The most distinctive feature of this site is a proline, exposed on a loop of the target and met from two sides by the helices of the binder. The target is an N-acetyltransferase domain-containing protein from leotiomyceta, a large group of fungi; domains of this family typically transfer an acetyl group from acetyl-CoA to an amine. The binder is a minibinder of 65 residues. All structures and outcomes described here were computed, not measured: the effect of each substitution was inferred by comparing how a structure prediction model scored the interfaces.

Target sequence: MIDTTSTRPINVRDAVDEDINYIASLGSHVFSTTFGYSVPPHELQAYLDEAYSIPATSQDVKDPNKDMIVATTPDNTVIGFALLTRGTSEPCIVHLENTVEFQRIYVHPDYHGLGVGKILASRIEAMAKEQGFKHIWLGVWEENLKAQKVYEKLGYVKVGEHDFTIGEVVQTDNIMVKQL

Starting design: MEFSKEFFEILPHVLEFIEKVKERMKEKGTKEPSKDDANNLQTQLKNLYQYATGSHNKRPGARLQ

This is the structural model for those sequences.
Amino acid sequence: MIDTTSTRPINVRDAVDEDINYIASLGSHVFSTTFGYSVPPHELQAYLDEAYSIPATSQDVKDPNKDMIVATTPDNTVIGFALLTRGTSEPCIVHLENTVEFQRIYVHPDYHGLGVGKILASRIEAMAKEQGFKHIWLGVWEENLKAQKVYEKLGYVKVGEHDFTIGEVVQTDNIMVKQL
Amino acid sequence: MEFSKEFFEILPHVLEFIEKVKERMKEKGTKEPSKDDANNLQTQLKNLYQYATGSHNKRPGARLQ
């Protein structure tokens, strides 16, 4: 466990129903600003409605196979979130046992550079280990070289690729795995 | 109806895992899989089904940023 308890301005906790609107808004905004240029606007909007809407976010928060956590300021403003998802796999990792997906991590752009992403990732990995998983995996866009370097520094290793679809647009994600 | 290439990529691994589970049950003298083996099998069968039904690439929100 990273000693994040000494950095008092950022708290991490489980998401609650009252967070859903903020999580959906933050996720939609970050996905749009990070990936929106790579697809036509109508394809982006269709994907956001499916994956980052309030109903979709509510479903994720309430899903017994998922654990959503938030990072907050001391006044309880949501500035980031992350999602741990059980029961998923990819062809390139199907030979591994006891795997869990690090499905999402988003940090509000105004709060970049404060270690929020690292705190969220550390908590997700701790939860995965506590739940008995031996491997944690993620998908990261092959063109997102900055994020790939971040995950490499966190101990993830590329093991394959997977097609990721935004509407009708197909892009490639690298699949990265970390042994816990 | 056509199965995806991913279905054929993972099918042999699922079959191999089933054989591993059978061997572990034999070694332990039990008639049911361990909790871990049951959970892993459920995951692999769920993903195999999704690729068999053409549900691949419709999974929302899988990309990590």

The proline is Pro91 of the target. In the starting model, Glu6 and Ile10 on the binder's first helix and Tyr51 on its second all lay against it. Further along the same loop, Val94 met Ile10, His13 and Gln44, while Glu97 faced Phe17 and formed a salt bridge with Arg24. The binder's C-terminal tail took a different surface, running beside the target strand that contains Gln103 to Tyr106. There Leu64 sat among hydrophobic side chains and Arg63 formed a salt bridge with Asp173. This design was the first incumbent, and each variant was compared with the incumbent of its time.

With D36S, the predicted affinity of the binder for the target fell. Asp36 lay on the second helix at the rim of the interface, where it made only slight contact with the target's Asn98. The variant gave no reliable model of the complex, so its new contacts could not be read. Serine is smaller and uncharged, but so slight an original contact does not explain the loss. Asp36 was retained.

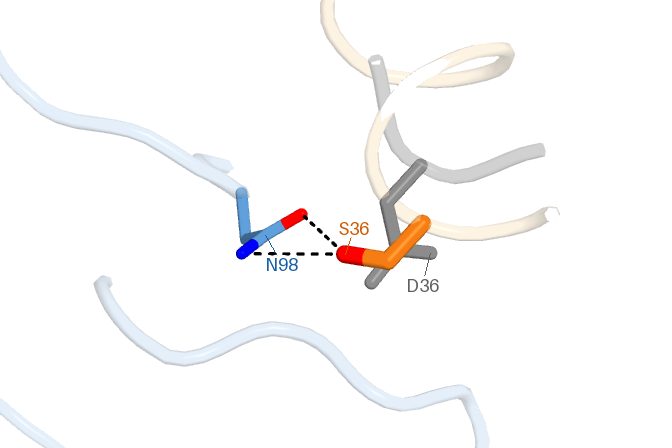
D36S, with the old side chain in gray, the new one in orange and the target's Asn98 in blue. Dashes in these pictures mark polar contacts in a single prediction; only those that persist from model to model count as bonds in the text.

Binding to the target was examined next for the variant carrying D36E and D37S, and the predicted result was a loss relative to the incumbent. Asp37, also on the second helix, sat close to the target's Glu97, a pairing of like charges that serine would have relieved. Relief of that repulsion evidently did not rescue the variant, whose pose was again uncertain. The two substitutions were made together, so the loss cannot be assigned to either, and neither was kept.

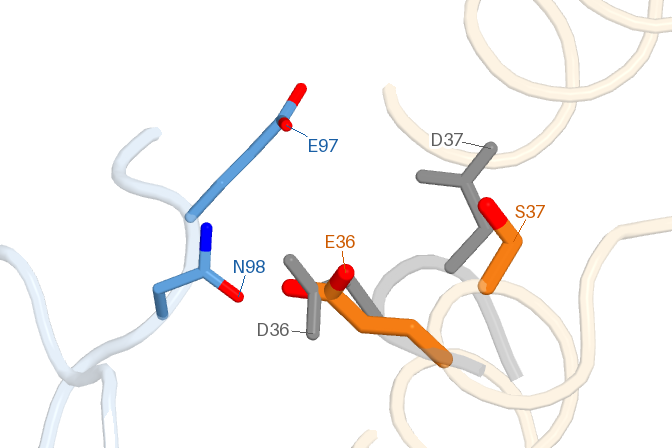
D36E and D37S, laid onto the pose of the earlier design, with the target's Glu97 and Asn98.

E9S was expected to weaken the complex with the target. Glu9, on the first helix, only grazed Pro91 in the incumbent. Serine removed both its length and its negative charge, and the interface was no longer modelled with confidence. The small original contact leaves the cause open. The incumbent was unchanged.

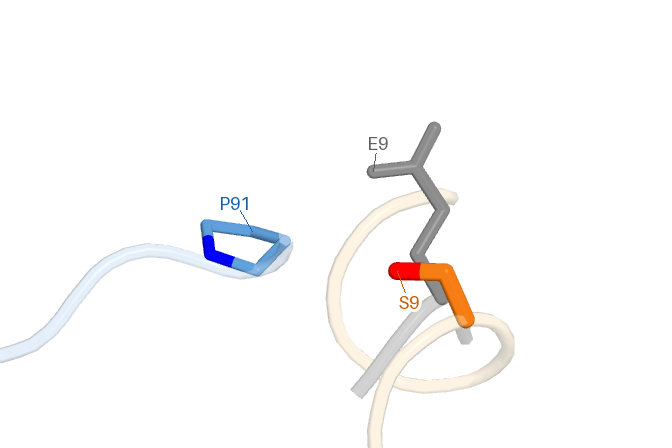
E9S, beside the target's Pro91.

With R63K, the predicted affinity stays roughly where it was. Arg63, in the tail, had packed among Phe31, Phe35, Trp141 and Phe164 of the target, with a hydrogen bond to Gln171 and a salt bridge to Asp173. Lys63 kept the positive charge but packed only on Phe35 and Tyr106. The pose also shifted, and Arg59 lost its salt bridges with Glu90 and Glu101. The contacts do not explain why such losses cost so little in the prediction. With no gain, Arg63 was kept.

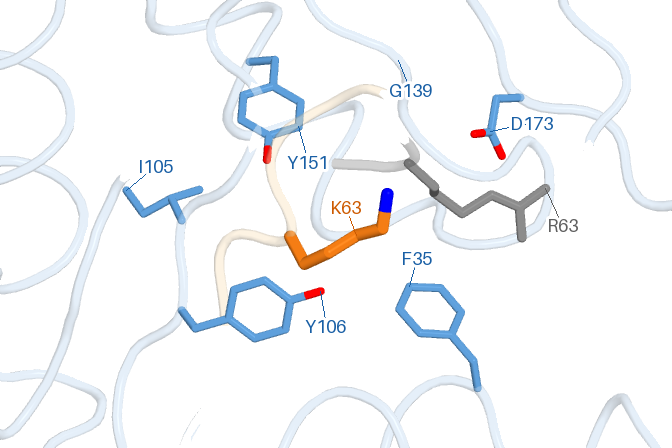
R63K, with the old binder laid onto the new pose and the target's Phe35, Ile105, Tyr106, Gly139, Tyr151 and Asp173.

Binding to the target was then examined for the variant with F17W and D37P, and the prediction was a loss against the incumbent. Phe17, on the first helix, had packed on Glu97, near Asp37 on the second. No dependable pose emerged for the variant. Proline is a poor fit within a helix, which may have contributed, but the larger ring of tryptophan changed at the same time and the effects cannot be separated. Both substitutions were dropped.

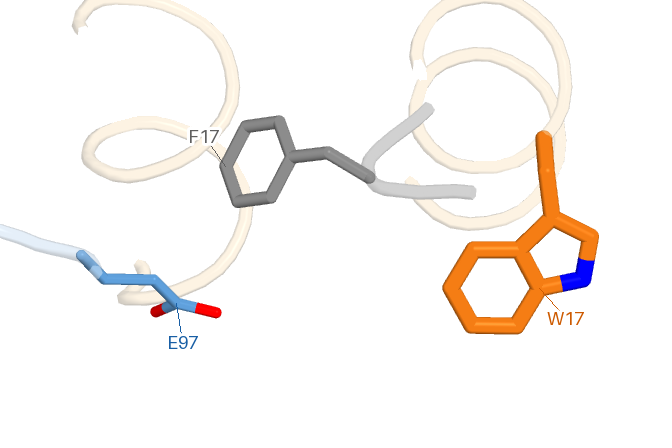
F17W and D37P, laid onto the pose of the earlier design, near the target's Glu97.

The pair N40Q and A62W was expected to leave the strength of the complex about the same. On the second helix, the side chain of Asn40 had hydrogen-bonded to both the backbone and the side chain of Asn98; that of Gln40 reached the backbone of Leu96 and Asn98 instead. In the tail, Ala62 had made only slight contacts, whereas Trp62 packed on the target's Asp60, Gln103 and Arg104. Elsewhere, Lys46 gained a hydrogen bond to the backbone of Gly87, but Gln44 lost its packing on Val94. Gains and losses may simply have offset one another. The pair was not adopted.

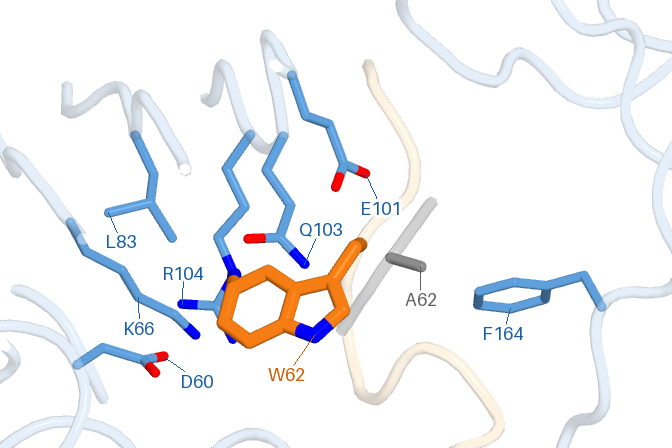
A62W, from the variant that also carried N40Q, with the target's Asp60, Lys66, Leu83, Glu101, Gln103, Arg104 and Phe164.

With Y51N, the predicted affinity of the binder fell. Tyr51, on the second helix, had laid its aromatic ring against Pro91. Asparagine is smaller and more polar, and probably could not replace that nonpolar contact, although the variant's own pose was too uncertain to show what took its place. Tyr51 stayed in the incumbent.

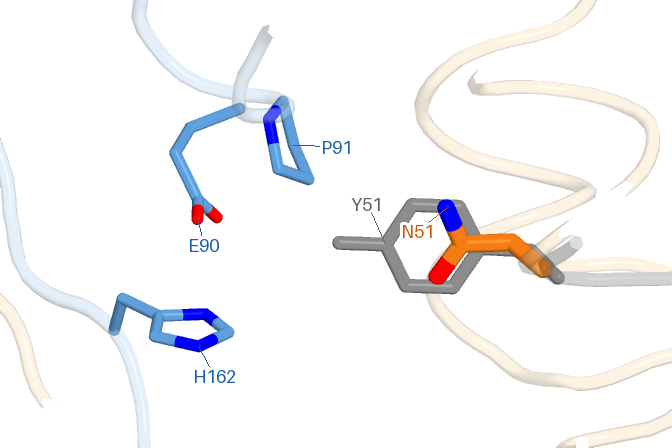
Y51N, laid onto the pose of the earlier design, with the target's Glu90, Pro91 and His162.

Binding to the target was examined for the L64V variant, and the predicted result was a gain over the incumbent. Leu64, in the tail, had packed against Phe102, Gln103, Arg104, Ile105, Leu138 and Tyr151. Val64 gave up Phe102 and Gln103, added Val140, and kept the backbone hydrogen bond to Gly139. On either side of it, the backbones of Arg63 and Gln65 gained hydrogen bonds to those of Gln103 and Ile105. The smaller side chain may have let the tail lie closer to the strand. L64V was carried forward, and the variant became the new incumbent.

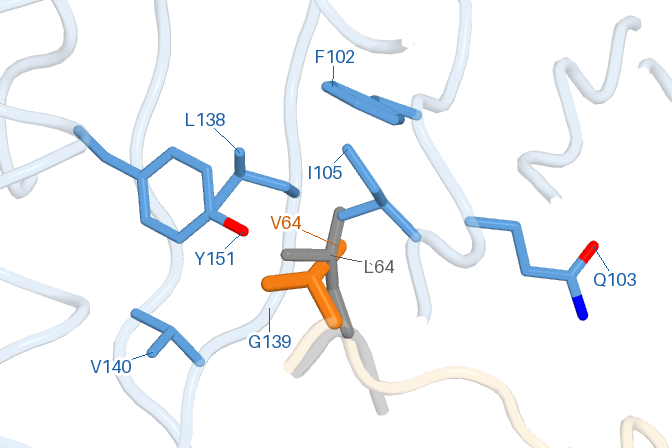
L64V, with the target's Phe102, Gln103, Ile105, Leu138, Gly139, Val140 and Tyr151.

D36K was expected to weaken the complex severely. It returned to the rim position on the second helix, where Asp36 still made little contact with Asn98, and reversed its charge. The model of the variant was not trustworthy enough to show where the lysine went. The reversal of charge may have been harmful, but no contact in the incumbent accounts for a loss this large. Asp36 remained.

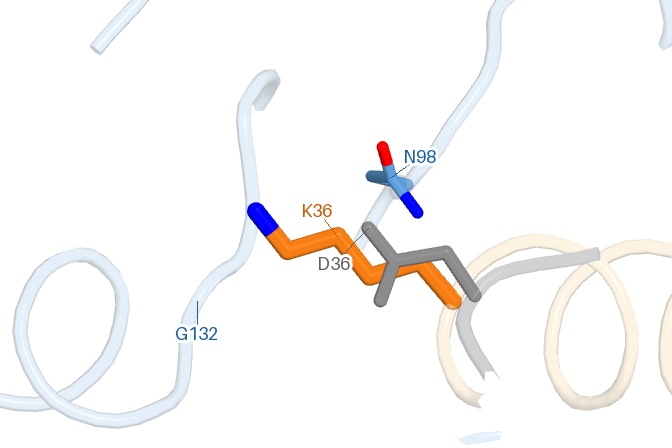
D36K, with the target's Asn98 and Gly132.

With H13Y and Q44K together, the predicted affinity rose sharply. His13, on the first helix, had packed on Val94 alone; Tyr13 covered both Val94 and His95. On the facing second helix, the side chain of Gln44 had hydrogen-bonded to the backbone of Val94; that of Lys44 reached the backbone of Val94 and Leu96 and also packed on Val94. Nearby, Asn47 gained a hydrogen bond to the backbone of Ser89. A larger aromatic ring and a longer side chain plausibly suited this loop, but the shares of the two substitutions are unknown. Both were carried into the new incumbent.

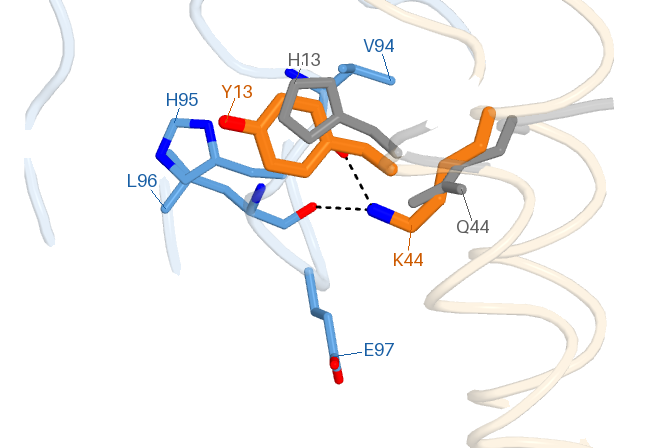
H13Y and Q44K, around the target's Val94, His95, Leu96 and Glu97.

Binding to the target was examined for the A62S variant, and the prediction was near parity with the incumbent. Ala62, in the tail, had brushed several target residues, among them Tyr47, Gln103 and Phe164. Ser62 formed a hydrogen bond with Glu101. One added polar contact was perhaps too little to alter the balance. Ala62 was kept.

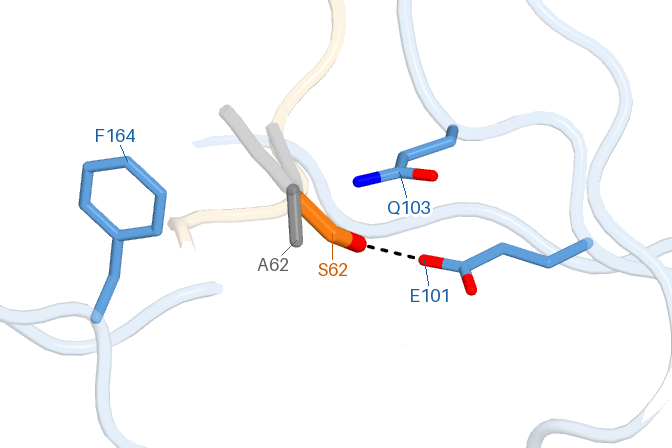
A62S, with the target's Glu101, Gln103 and Phe164.

The combination of F17N and P60Y was expected to weaken the complex by a large margin. Phe17 had packed on Glu97, which Asn17 hardly reached, and the neighbouring salt bridge between Lys20 and Glu97 disappeared. In the tail, Pro60 had packed on Glu50 and Ala51, with a backbone hydrogen bond to Arg104; Tyr60 packed on Tyr47 and Glu50 without that bond. Contacts were thus lost at both ends of the interface, which fits the outcome but does not divide the blame. Neither substitution was kept.

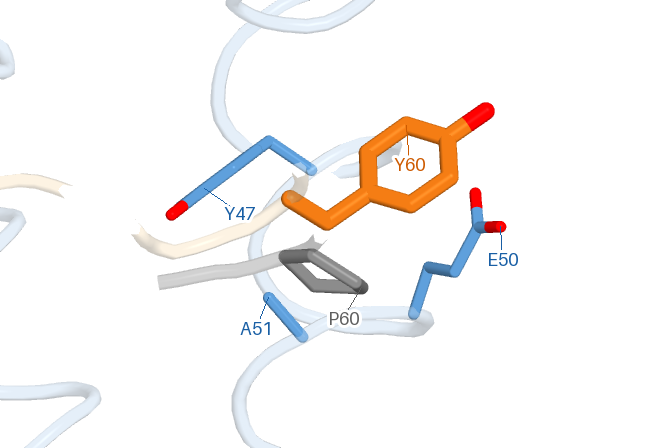
P60Y, from the variant that also carried F17N, with the target's Tyr47, Glu50 and Ala51.

With K44R, the predicted affinity fell steeply. The arginine kept the positive charge of Lys44 and its side-chain hydrogen bonds to the backbone of Val94 and Leu96, but no longer packed on Val94. Thr43 lost its packing on Thr88, and Asn47 lost its contacts with Ser89 and Glu90. Charge alone was therefore not enough; the bulkier head group of arginine may have disturbed the fit of the helix. Lys44 was retained.

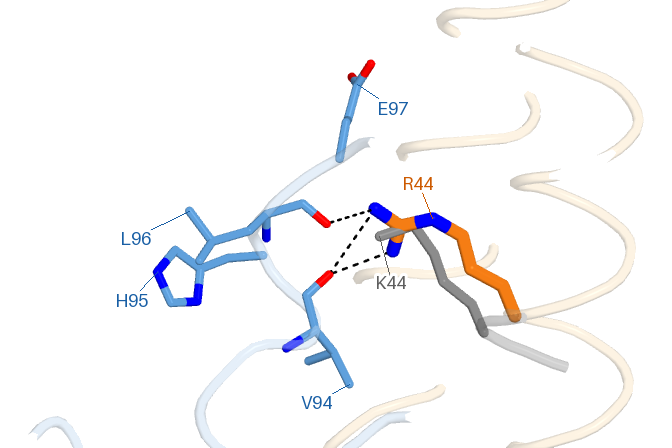
K44R, with the target's Val94, His95, Leu96 and Glu97.

Binding to the target was examined for the Y51Q variant, and the predicted result was a large loss relative to the incumbent. Tyr51 now formed a hydrogen bond with Glu90 as well as packing on Pro91. Gln51 lost the former and retained only a trace of the latter. Asn47 gained hydrogen bonds to Ser89 and to the backbone of Glu90, but Thr43 lost its packing on Gly87 and Thr88. As with asparagine, a polar side chain without an aromatic ring was probably a poor partner for the proline. Tyr51 was kept.

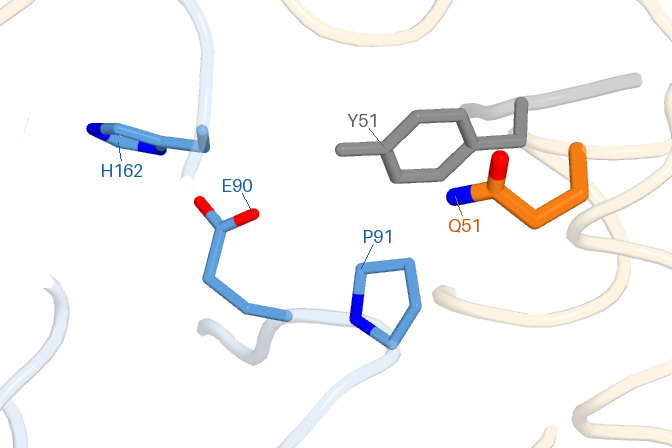
Y51Q, with the target's Glu90, Pro91 and His162.

I10L was expected to weaken the complex. Ile10, on the first helix, had packed on Pro91 and Val94, and Leu10 packed on the same two residues. Leucine is equally hydrophobic and differs only in shape, so the listed contacts do not explain the loss. Ile10 stayed.

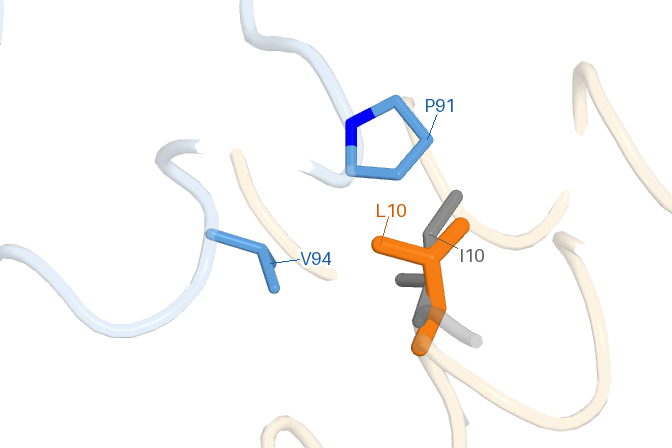
I10L, with the target's Pro91 and Val94.

With N47L, the predicted affinity of the binder rose. Asn47, on the second helix, had packed on Ser89 and Glu90, with a side-chain hydrogen bond to the backbone of Ser89. Leu47 gave up that bond but extended its packing to Pro91 and Val94. A nonpolar side chain probably suited these two hydrophobic neighbours better than an amide. The substitution was carried forward, giving a new incumbent.

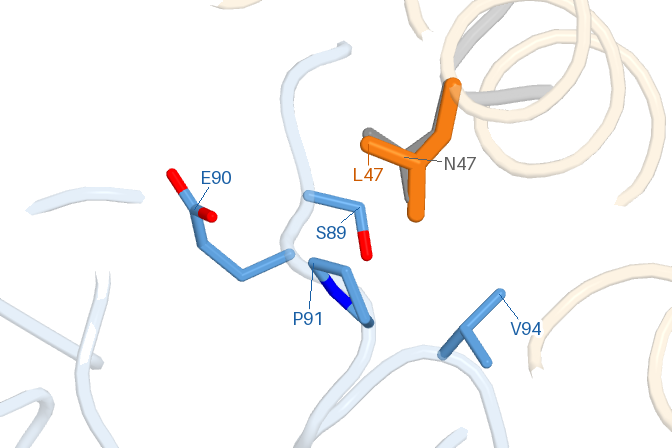
N47L, with the target's Ser89, Glu90, Pro91 and Val94.

Binding to the target was examined for the variant with F17I and D36N, and the prediction was a loss relative to the incumbent. Ile17, smaller than phenylalanine and not aromatic, only touched the edge of Glu97, while Asn36 made the same slight contact with Asn98 as Asp36 had. Leu47 also lost its packing on Pro91, and Arg59 its salt bridge with Glu90. The reduced contact at position 17 may have mattered, but the pairing leaves this unproven. Both substitutions were rejected.

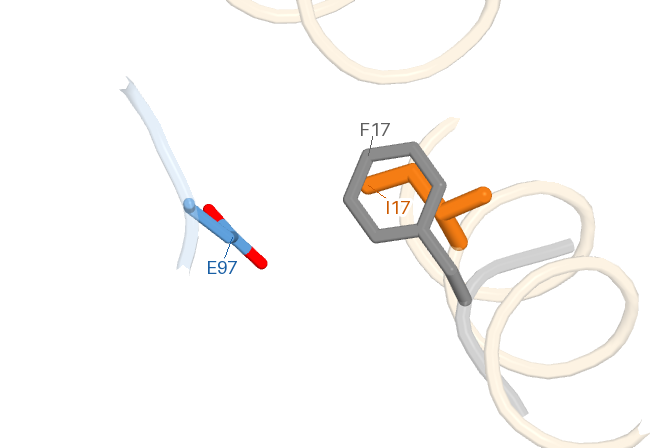
F17I, from the variant that also carried D36N, with the target's Glu97.

The overall best was therefore the incumbent established by N47L, which combined L64V, H13Y, Q44K and N47L and was predicted to bind far better than the starting design.

Final design: MEFSKEFFEILPYVLEFIEKVKERMKEKGTKEPSKDDANNLQTKLKLLYQYATGSHNKRPGARVQ

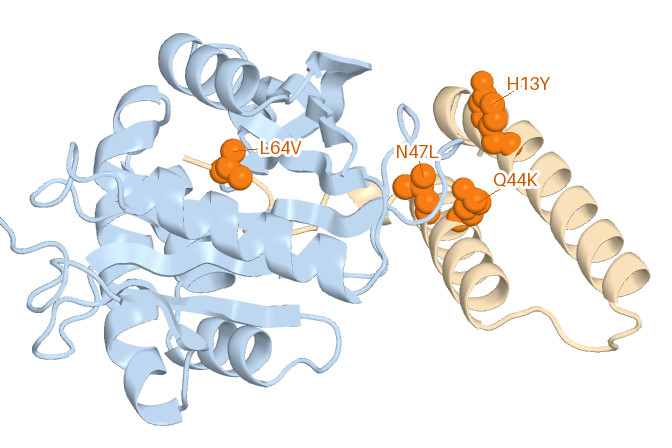
The whole final complex, with the target in pale blue, the binder in pale orange and the side chains that differ from the start shown as orange spheres.

Taken together, the predictions favored a binder that closes two helices around the loop from Gly87 to Asn98 and lays its tail along the neighbouring strand. Around Pro91 and Val94, they favored nonpolar or aromatic side chains: isoleucine rather than leucine at position 10, leucine rather than asparagine at 47, and tyrosine at 51, where both asparagine and glutamine lost. Lysine at 44 was clearly preferred to arginine, so length and fit counted there as well as charge. Its advantage over glutamine, like that of tyrosine over histidine at 13, was seen only with the two changes combined.

Near Glu97, phenylalanine at 17 outlasted tryptophan, asparagine and isoleucine, though each was tried beside a second substitution. Asp36 was best left alone: serine and lysine each lost there, lysine heavily, for reasons the contacts do not reveal. Replacing Asp37 brought no gain despite its closeness to Glu97, but it too was changed only in pairs. Glu9 was likewise better kept than cut back to serine.

In the tail, valine was favored over leucine at 64, among Ile105, Leu138 and Val140. Arg63 made the richer set of contacts, including the salt bridge with Asp173, yet lysine was predicted to do about as well in the starting design. Position 62 offered little: serine alone, and tryptophan alongside N40Q, merely held level. Tyrosine in place of Pro60 is best avoided, with the reservation that it was tested only together with F17N. The salt bridges of Arg24 with Glu97 and of Arg59 with Glu90 and Glu101 persisted in the final model, but neither arginine was itself substituted, so their importance remains an inference.